Interviewer: The target is a PDZ domain-containing protein from Gastropoda: MADDIVSVTMRRKNTATPWGFNMQGGIDLGCCVYIQKVNPRGIAYKSGVRPGDAILQIGNTPAQYLSHQSAKMEIIRSGNDLDLIVQR

The starting binder is a nanobody: QVQLVESGGGLVRTGGSLRLSCAASGSDSSIVFVKWYRQAPGLQREWIATIWSDTLKLYASSVEGRFTGSRENEETVYLYLNNLEPEDTAVYYCEVFIRSTEENYWGQGTQVTVSS

In silico complex, binder last:
């Protein structure tokens, strides 16, 4: 029941290296964007991302009311330096 | 092995209230969030609310201000329907995301009927 706000910092050397998470949702789908699945061997998991994390911020952009596509574009725009604030 | 049940529907007059329940059972069935939908006869299913926690909730404009979601515990979420109108008559469904399975589940629905 208690909300848990978590900051995650992710870095990679090459945009070809996947972050290792699936994102779902978006305000257009009746949900804030969230983390559905996380590869346990990938960067996102090692950086602290977990399934069920609601994405509140991508980089410097508030994400709570982004559409699915807009959130995807913000993640792509982050390149090799992806910072998330999530609610767990 | 996860089972999801909606309940709390019924017949009420215009202006009345109901409390719907979305409950998961089975081992390790903690709900991450609940999405509520409704489907009136002859219409497409409509999203109406998403409840993560007491501080993270979303509502469709058609119900905002009248419907309120509340998490009871890890396995149960309520949707309070207030100031009901005949247009709210529908079968109400919940869809849940379960942390342990990382999958979504639907219930069978609960009927809400609002008479004038």
């Amino acid at each position: 029941m208690a909300d848990d706000i978590v900051s995650v910092t992710m870095r990679r050397k090459n945009t070809a290296t996947p972050w290792g998470f699936n994102m779902q949702g978006g305000i257009d789908l009746g949900c804030c964007v969230y983390i559905q699945k996380v590869n346990p061997r990938g960067i996102a998991y090692k950086s602290g991302v977990r399934p069920g994390d609601a994405i509140l911020q991508i980089g410097n952009t508030p994400a709570q009311y982004l559409s699915h596509q807009s959130a995807k574009m913000e993640i792509i725009r982050s390149g090799n330096d992806l910072d998330l604030i999530v609610q767990r | 092995q996860v089972q999801l049940v909606e309940s709390g529907g019924g017949l009420v007059r215009t202006g009345g209230s109901l409390r719907l329940s979305c409950a998961a059972s089975g081992s390790d069935s903690s709900i991450v969030f609940v999405k509520w939908y409704r489907q009136a006869p002859g219409l497409q299913r409509e999203w109406i609310a998403t409840i993560w926690s007491d501080t993270l909730k979303l509502y469709a404009s058609s119900v905002e201000g009248r419907f309120t979601g509340s998490r009871e515990n890890e396995e149960t979420v309520y949707l309070y329907l207030n100031n009901l109108e005949p247009e709210d008559t529908a079968v109400y469904y919940c869809e849940v995301f379960i942390r342990s399975t990382e999958e979504n589940y639907w219930g069978q629905g609960t009927q809400v009927t609002v008479s004038s």

Where do they meet?

Designer: All structures and binding outcomes here are computed, not measured. Numbering runs sequentially along each chain. The binder's CDR2 loop covers the target's G30 to Y34 stretch and reaches D3, Q64, Y65 and Q87. CDR1 sits alongside it, while CDR3 meets target Y34, Q36, K37 and P51. Each variant is made from the current lead, which changes only when beaten.

Interviewer: Does T55I with L56V do anything to binding?

Designer: Yes, it weakens predicted binding. In CDR2, T55 hydrogen-bonds to target D3, and L56 rests against target Q64 and Q87. Isoleucine lacks the hydroxyl and valine is shorter, so either could be responsible. The variant has no reliable placement on the target.

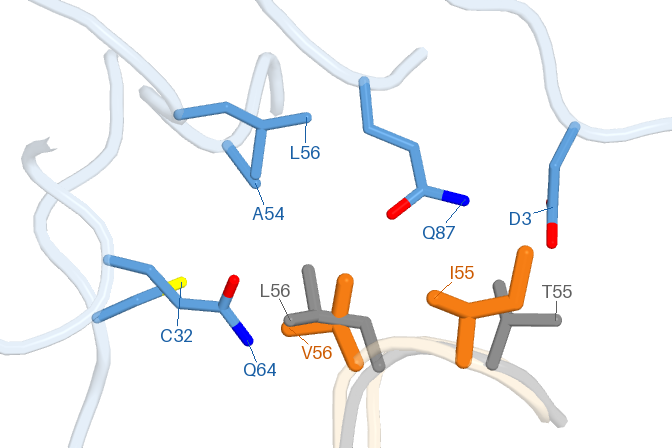
T55I and L56V near target D3, Q64 and Q87, with old side chains gray, new ones orange and target residues blue. Each close-up shows one of several predicted models, with close polar atoms joined by dashes; the text counts only contacts that most of the models share.

Interviewer: What does W52T do to affinity?

Designer: It lowers predicted affinity sharply. This CDR2 tryptophan spreads across target C31, C32, Y34 and A54. Threonine probably cannot cover so broad a patch, and the binder's position becomes uncertain.

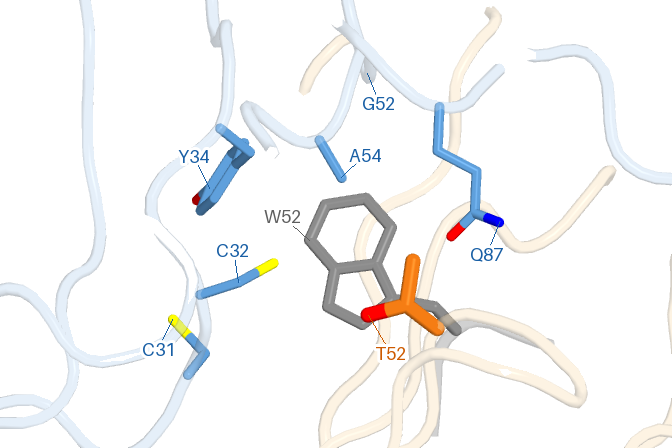
W52T beside target C31, C32, Y34 and A54.

Interviewer: How would you classify F97T, E103V and N104S together?

Designer: Strongly affinity-reducing in the prediction, with no dependable complex. In CDR3, F97 lies against target Y34 and Q36, E103 forms a salt bridge with target K37, and N104 only grazes the surface. A ring and a charge disappear together, so their effects can't be separated.

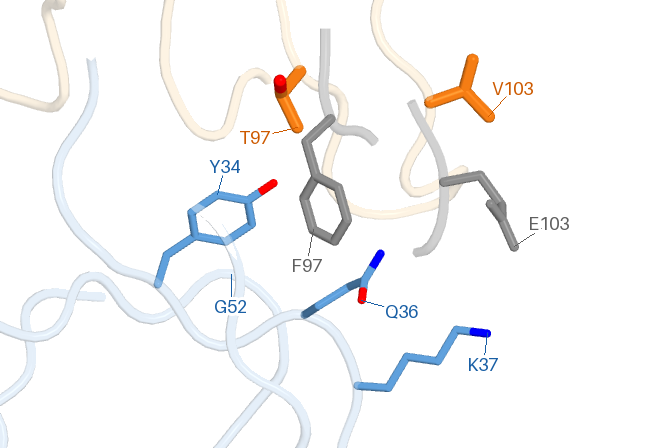
F97T and E103V near target Y34, Q36 and K37.

Interviewer: How do L58Y and E103S affect the favourability of binding?

Designer: Computed favourability rises greatly, making this the current lead. In CDR2, Y58 keeps leucine's contacts with target I27, C31 and Y65, adds C32, and hydrogen-bonds to the backbone of Q64. S103 gives up the salt bridge and has no steady partner.

Elsewhere, binder T50 gains contact with target C31 as F33 and W52 lose it, binder L56 meets the target's own L56, and binder E102 loses its backbone hydrogen bond to target K37. Tyrosine's ring and hydroxyl plausibly explain the gain, though the mutations come as a pair.

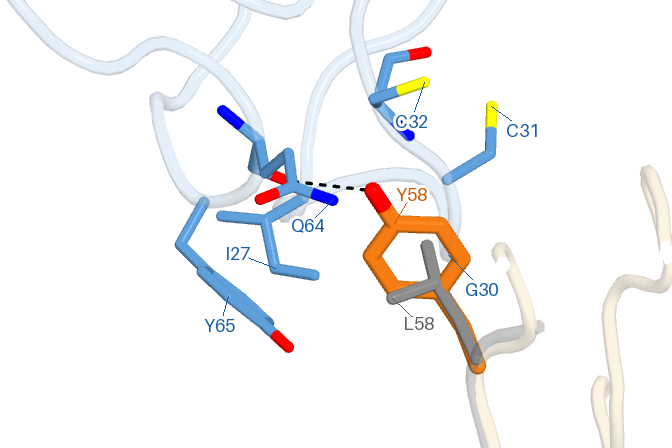
L58Y among target I27, C31, C32, Q64 and Y65.

Interviewer: Is K35W an improvement?

Designer: No, a large predicted regression. Binder K35 donates a hydrogen bond to the backbone of target L29. A bulky, rigid tryptophan probably can't reproduce lysine's slender reach, and no clear binding pose emerges.

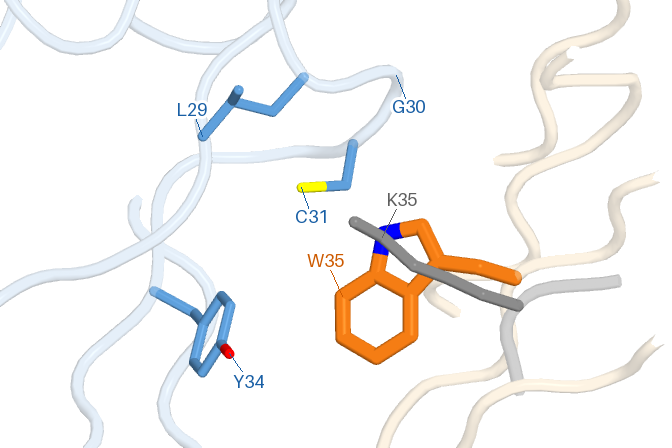
K35W beside target L29, G30 and C31.

Interviewer: T50N with W52Y: keep or toss?

Designer: Toss; modelled binding is far worse and the pose uncertain. Binder T50 hydrogen-bonds to the backbone of target G30 and touches C31, while binder W52 covers target C32, Y34 and A54. The replacements remain polar and aromatic respectively, suggesting that exact shape matters at one or both positions.

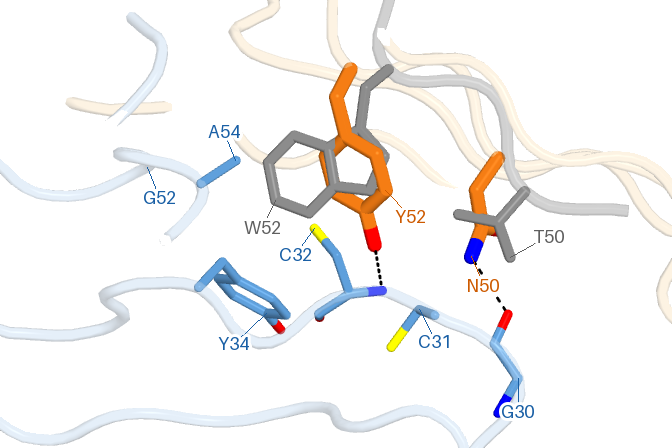
T50N and W52Y near target G30, C31, Y34 and A54.

Interviewer: Does F33Y with F97K change binding at all?

Designer: Yes, it's predicted to weaken it greatly, leaving no trustworthy pose. Both binder phenylalanines lean on target Y34, and F97 also meets target Q36 and G52. Adding a hydroxyl and a charge may be costly where packing would shield them from water.

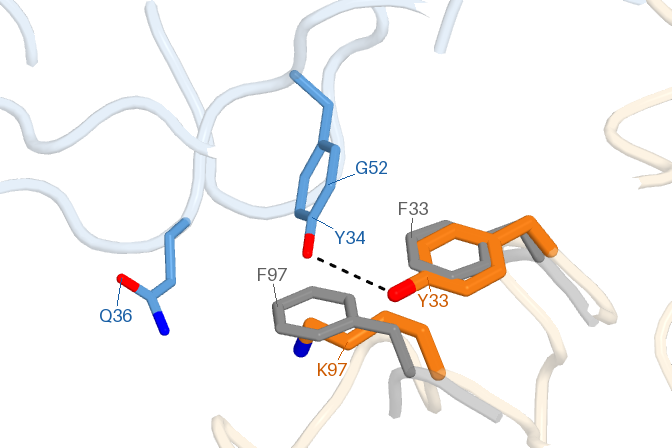
F33Y and F97K around target Y34, Q36 and G52.

Interviewer: What do D28I, S30R and R99G do to affinity?

Designer: They raise predicted affinity, and all three join the current lead. In CDR1, position 28 has no stable target contact before or after, and R30 merely brushes target R88. In CDR3, G99 loses arginine's hydrogen bond to the backbone of target P51. However, binder E102 gains one to the backbone of target V38, and framework R71 picks up target M1. Glycine may let CDR3 settle differently, but no mutation is isolated.

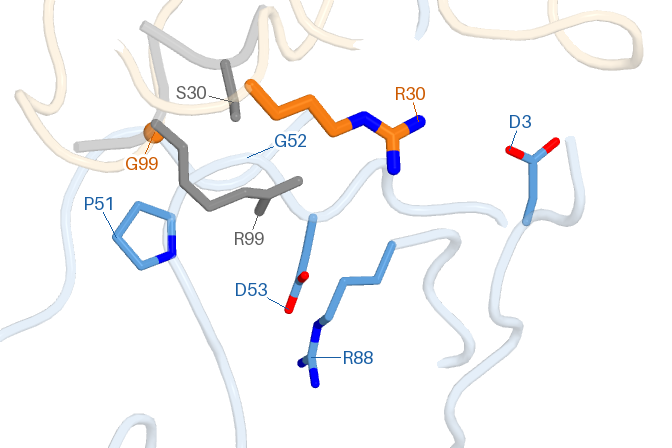
S30R and R99G with target P51, G52 and R88.

Interviewer: Is Y58N affinity-enhancing, affinity-reducing or neutral?

Designer: Strongly affinity-reducing, as modelled. Asparagine only skims target I27, G30, C31 and C32, losing tyrosine's broad packing and its bond to the target's Q64 backbone. A polar group apparently achieves little here without the ring's size and reach.

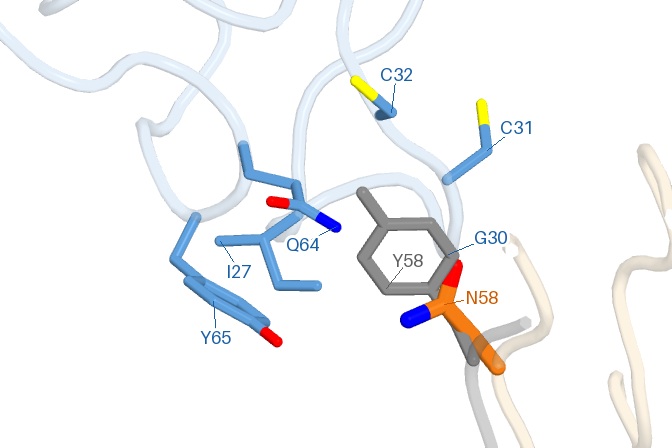
Y58N among target I27, C31, C32, Q64 and Y65.

Interviewer: What happens to the favourability of binding with V32M, F33L and F97L?

Designer: It falls steeply in the prediction, with no settled pose. Binder V32 sits against target G52, where methionine may be too long. The leucines stay hydrophobic but remove both flat rings from target Y34. Crowding, lost aromatic packing or both could explain it.

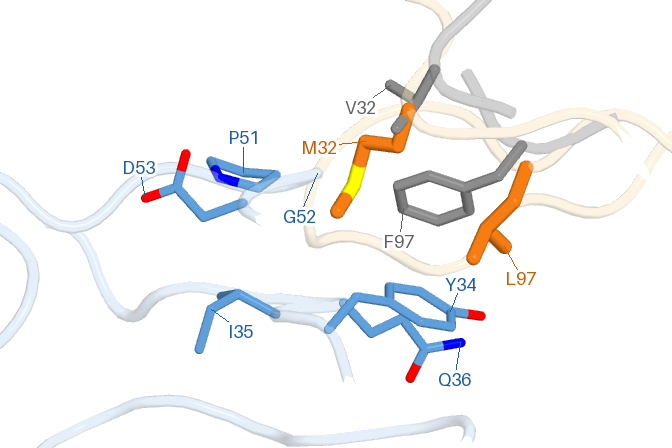
V32M and F97L laid onto the earlier design's pose, near target Y34, Q36 and G52.

Interviewer: Does L56D with F97L improve binding?

Designer: No, predicted binding is much worse and the placement unreliable. Aspartate puts a charge where the binder's leucine meets target L56, Q64 and Q87, probably a poor trade. F97's ring is also gone again, so the blame remains open.

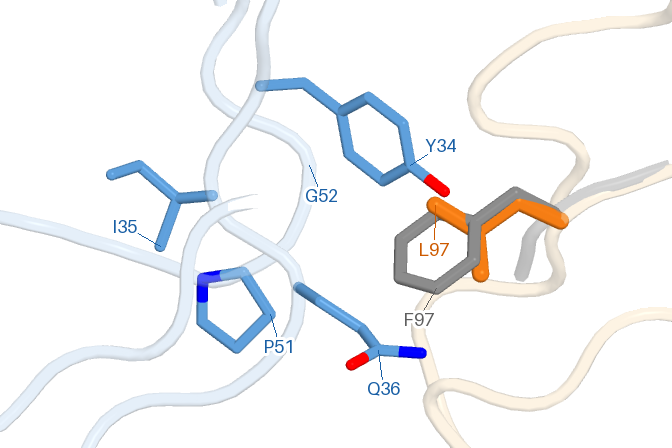
F97L laid onto the earlier design's pose, near target Y34, Q36 and G52.

Interviewer: F33M, T50V and S53D: keep or toss?

Designer: Toss; computed binding worsens greatly. M33 still meets target Y34. V50 still touches target C31 but has no hydroxyl for the G30 backbone. D53 keeps serine's hydrogen bond to target Q87, but replaces the one to D3 with a close approach of negative charges.

Binder K35 and L56 also lose target C31 and Q64 respectively. A new hydrogen bond from binder W52 to the target's G52 backbone, and F97's contact with target P51, apparently don't compensate.

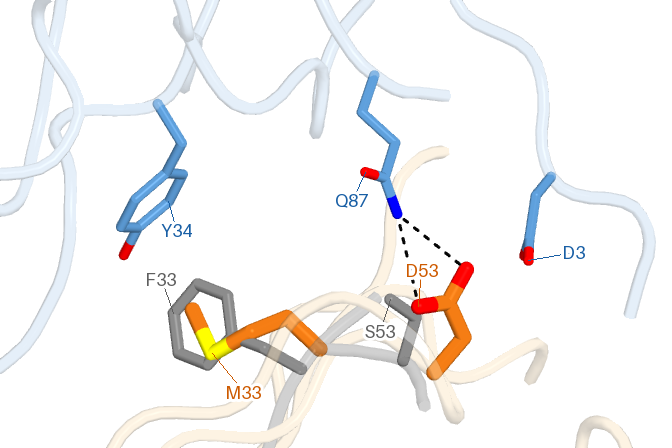
F33M and S53D with target D3, Y34 and Q87.

Interviewer: Do S53P, D54N and Y58I do anything to binding?

Designer: Yes, they severely weaken predicted binding, and the pose is unresolved. Within CDR2, proline removes serine's means of bonding to target D3 and Q87, and isoleucine lacks the ring and hydroxyl that reach target Q64. D54 has no lasting target contact, so the other two are likelier causes.

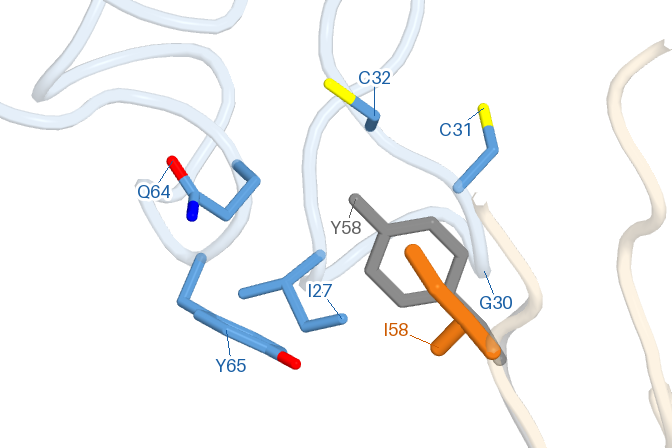
Y58I among target I27, C31, Q64 and Y65.

Interviewer: What does V32A do to affinity?

Designer: It raises expected affinity and enters the current lead. Alanine in CDR1 still rests on target G52, and binder Y58 gains contact with target G30. A smaller side chain may allow closer seating, though the contacts don't establish that.

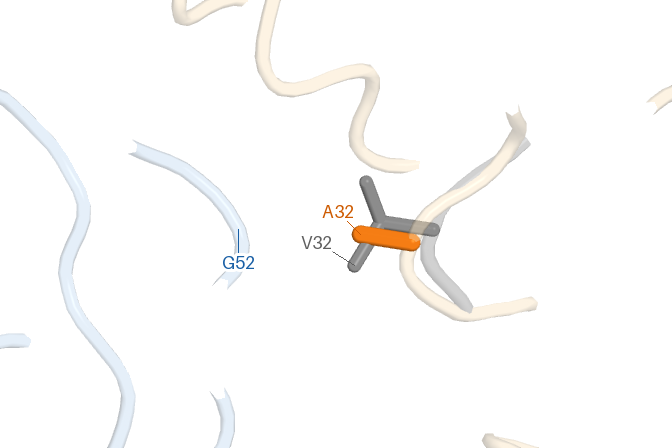
V32A beside target G52.

Interviewer: How would you classify F97S with E102D?

Designer: Strongly affinity-reducing by prediction, without a credible pose. Serine removes the ring against target Y34, Q36 and G52. Binder E102 lies along target K37 and P51 and bonds to the V38 backbone; aspartate keeps its charge but may fall short.

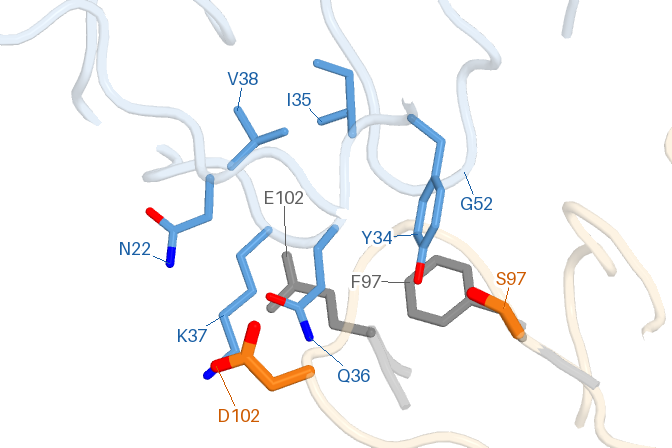
F97S and E102D laid onto the earlier design's pose, near target Y34, Q36, K37 and V38.

Interviewer: How do K35I, G99A and E102W affect the favourability of binding?

Designer: Modelled favourability drops sharply, and placement is doubtful. Isoleucine can't make lysine's hydrogen bond to target L29, and tryptophan is unlikely to reproduce glutamate's to target V38. G99 hardly touches target P51 and G52, so alanine seems the lesser suspect.

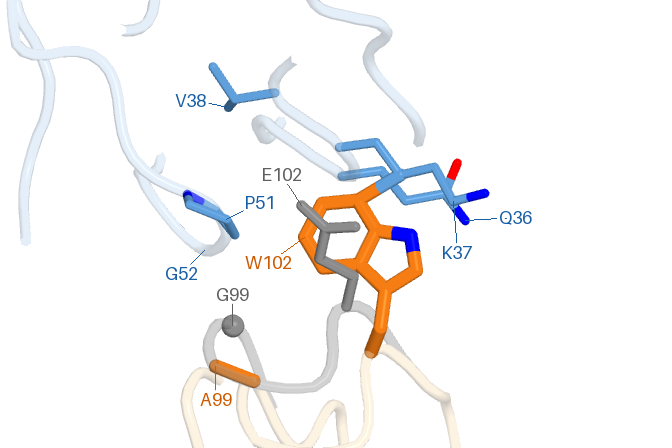
G99A and E102W near target K37, V38, P51 and G52.

Interviewer: Is G99P an improvement?

Designer: No; predicted binding is about the same, so the current lead keeps glycine. Proline makes fuller contact with target P51 and G52, and the contacts don't explain why that brings no gain.

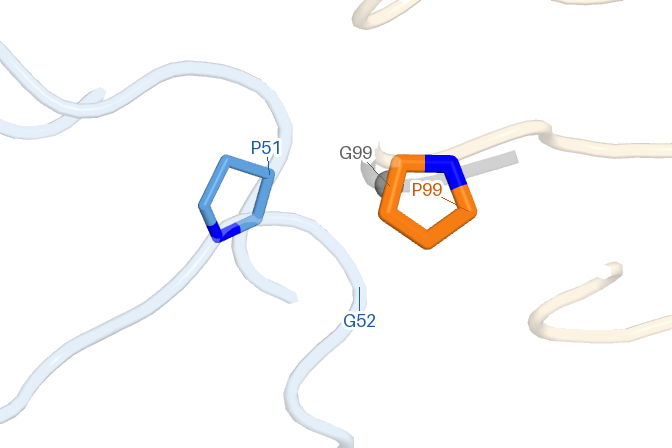
G99P beside target P51 and G52.

Interviewer: E102P: keep or toss?

Designer: Toss; expected binding is far worse. Proline only grazes target Q36 and K37, giving up glutamate's packing on K37 and P51 and its bond to the V38 backbone. Those contacts likely matter, although proline may also distort CDR3.

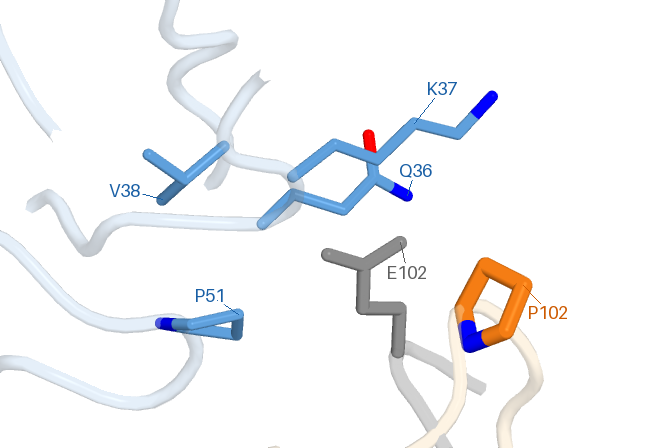
E102P near target Q36, K37, V38 and P51.

Interviewer: Which design comes out best overall?

Designer: The one carrying D28I, S30R, V32A, L58Y, R99G and E103S. It has a confidently modelled interface and is predicted to bind far better than the start.

Its sequence is: QVQLVESGGGLVRTGGSLRLSCAASGSISRIAFVKWYRQAPGLQREWIATIWSDTLKYYASSVEGRFTGSRENEETVYLYLNNLEPEDTAVYYCEVFIGSTESNYWGQGTQVTVSS

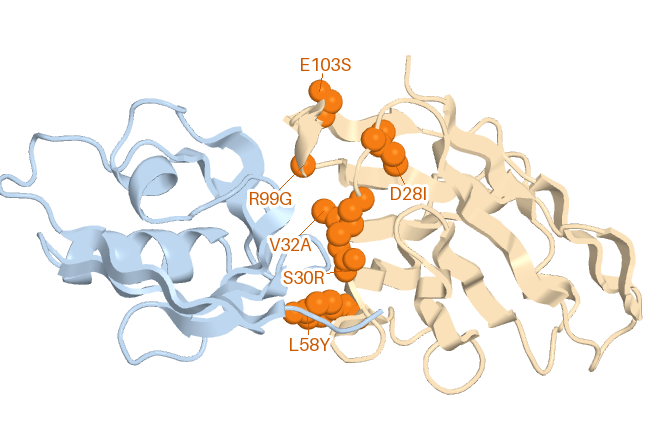
The final complex, with the target pale blue, the binder pale orange and side chains that differ from the start as orange spheres.

Interviewer: What does this target want from a binder?

Designer: The predictions favour large aromatics in CDR2: W52 over target C32, Y34 and A54, and Y58 spanning target I27, C31 and Y65 while bonding to the Q64 backbone. They also favour glutamate at binder position 102, reaching target V38, and a small alanine at 32. Single mutations support each of those, as well as lysine over tryptophan at 35.

With evidence only from combined mutations, they favour binder F33 and F97 against target Y34, a hydrophobic leucine at 56, and small hydroxyl side chains at 50, 53 and 55 for target G30, Q87 and D3. Binder position 99 accepts glycine or proline, and the salt bridge from 103 appears dispensable.

The predictions argue against shrinking the aromatic side chains, removing hydrogen bonds to the target's backbone at L29, G30, V38 or Q64, and placing a negative charge beside target D3.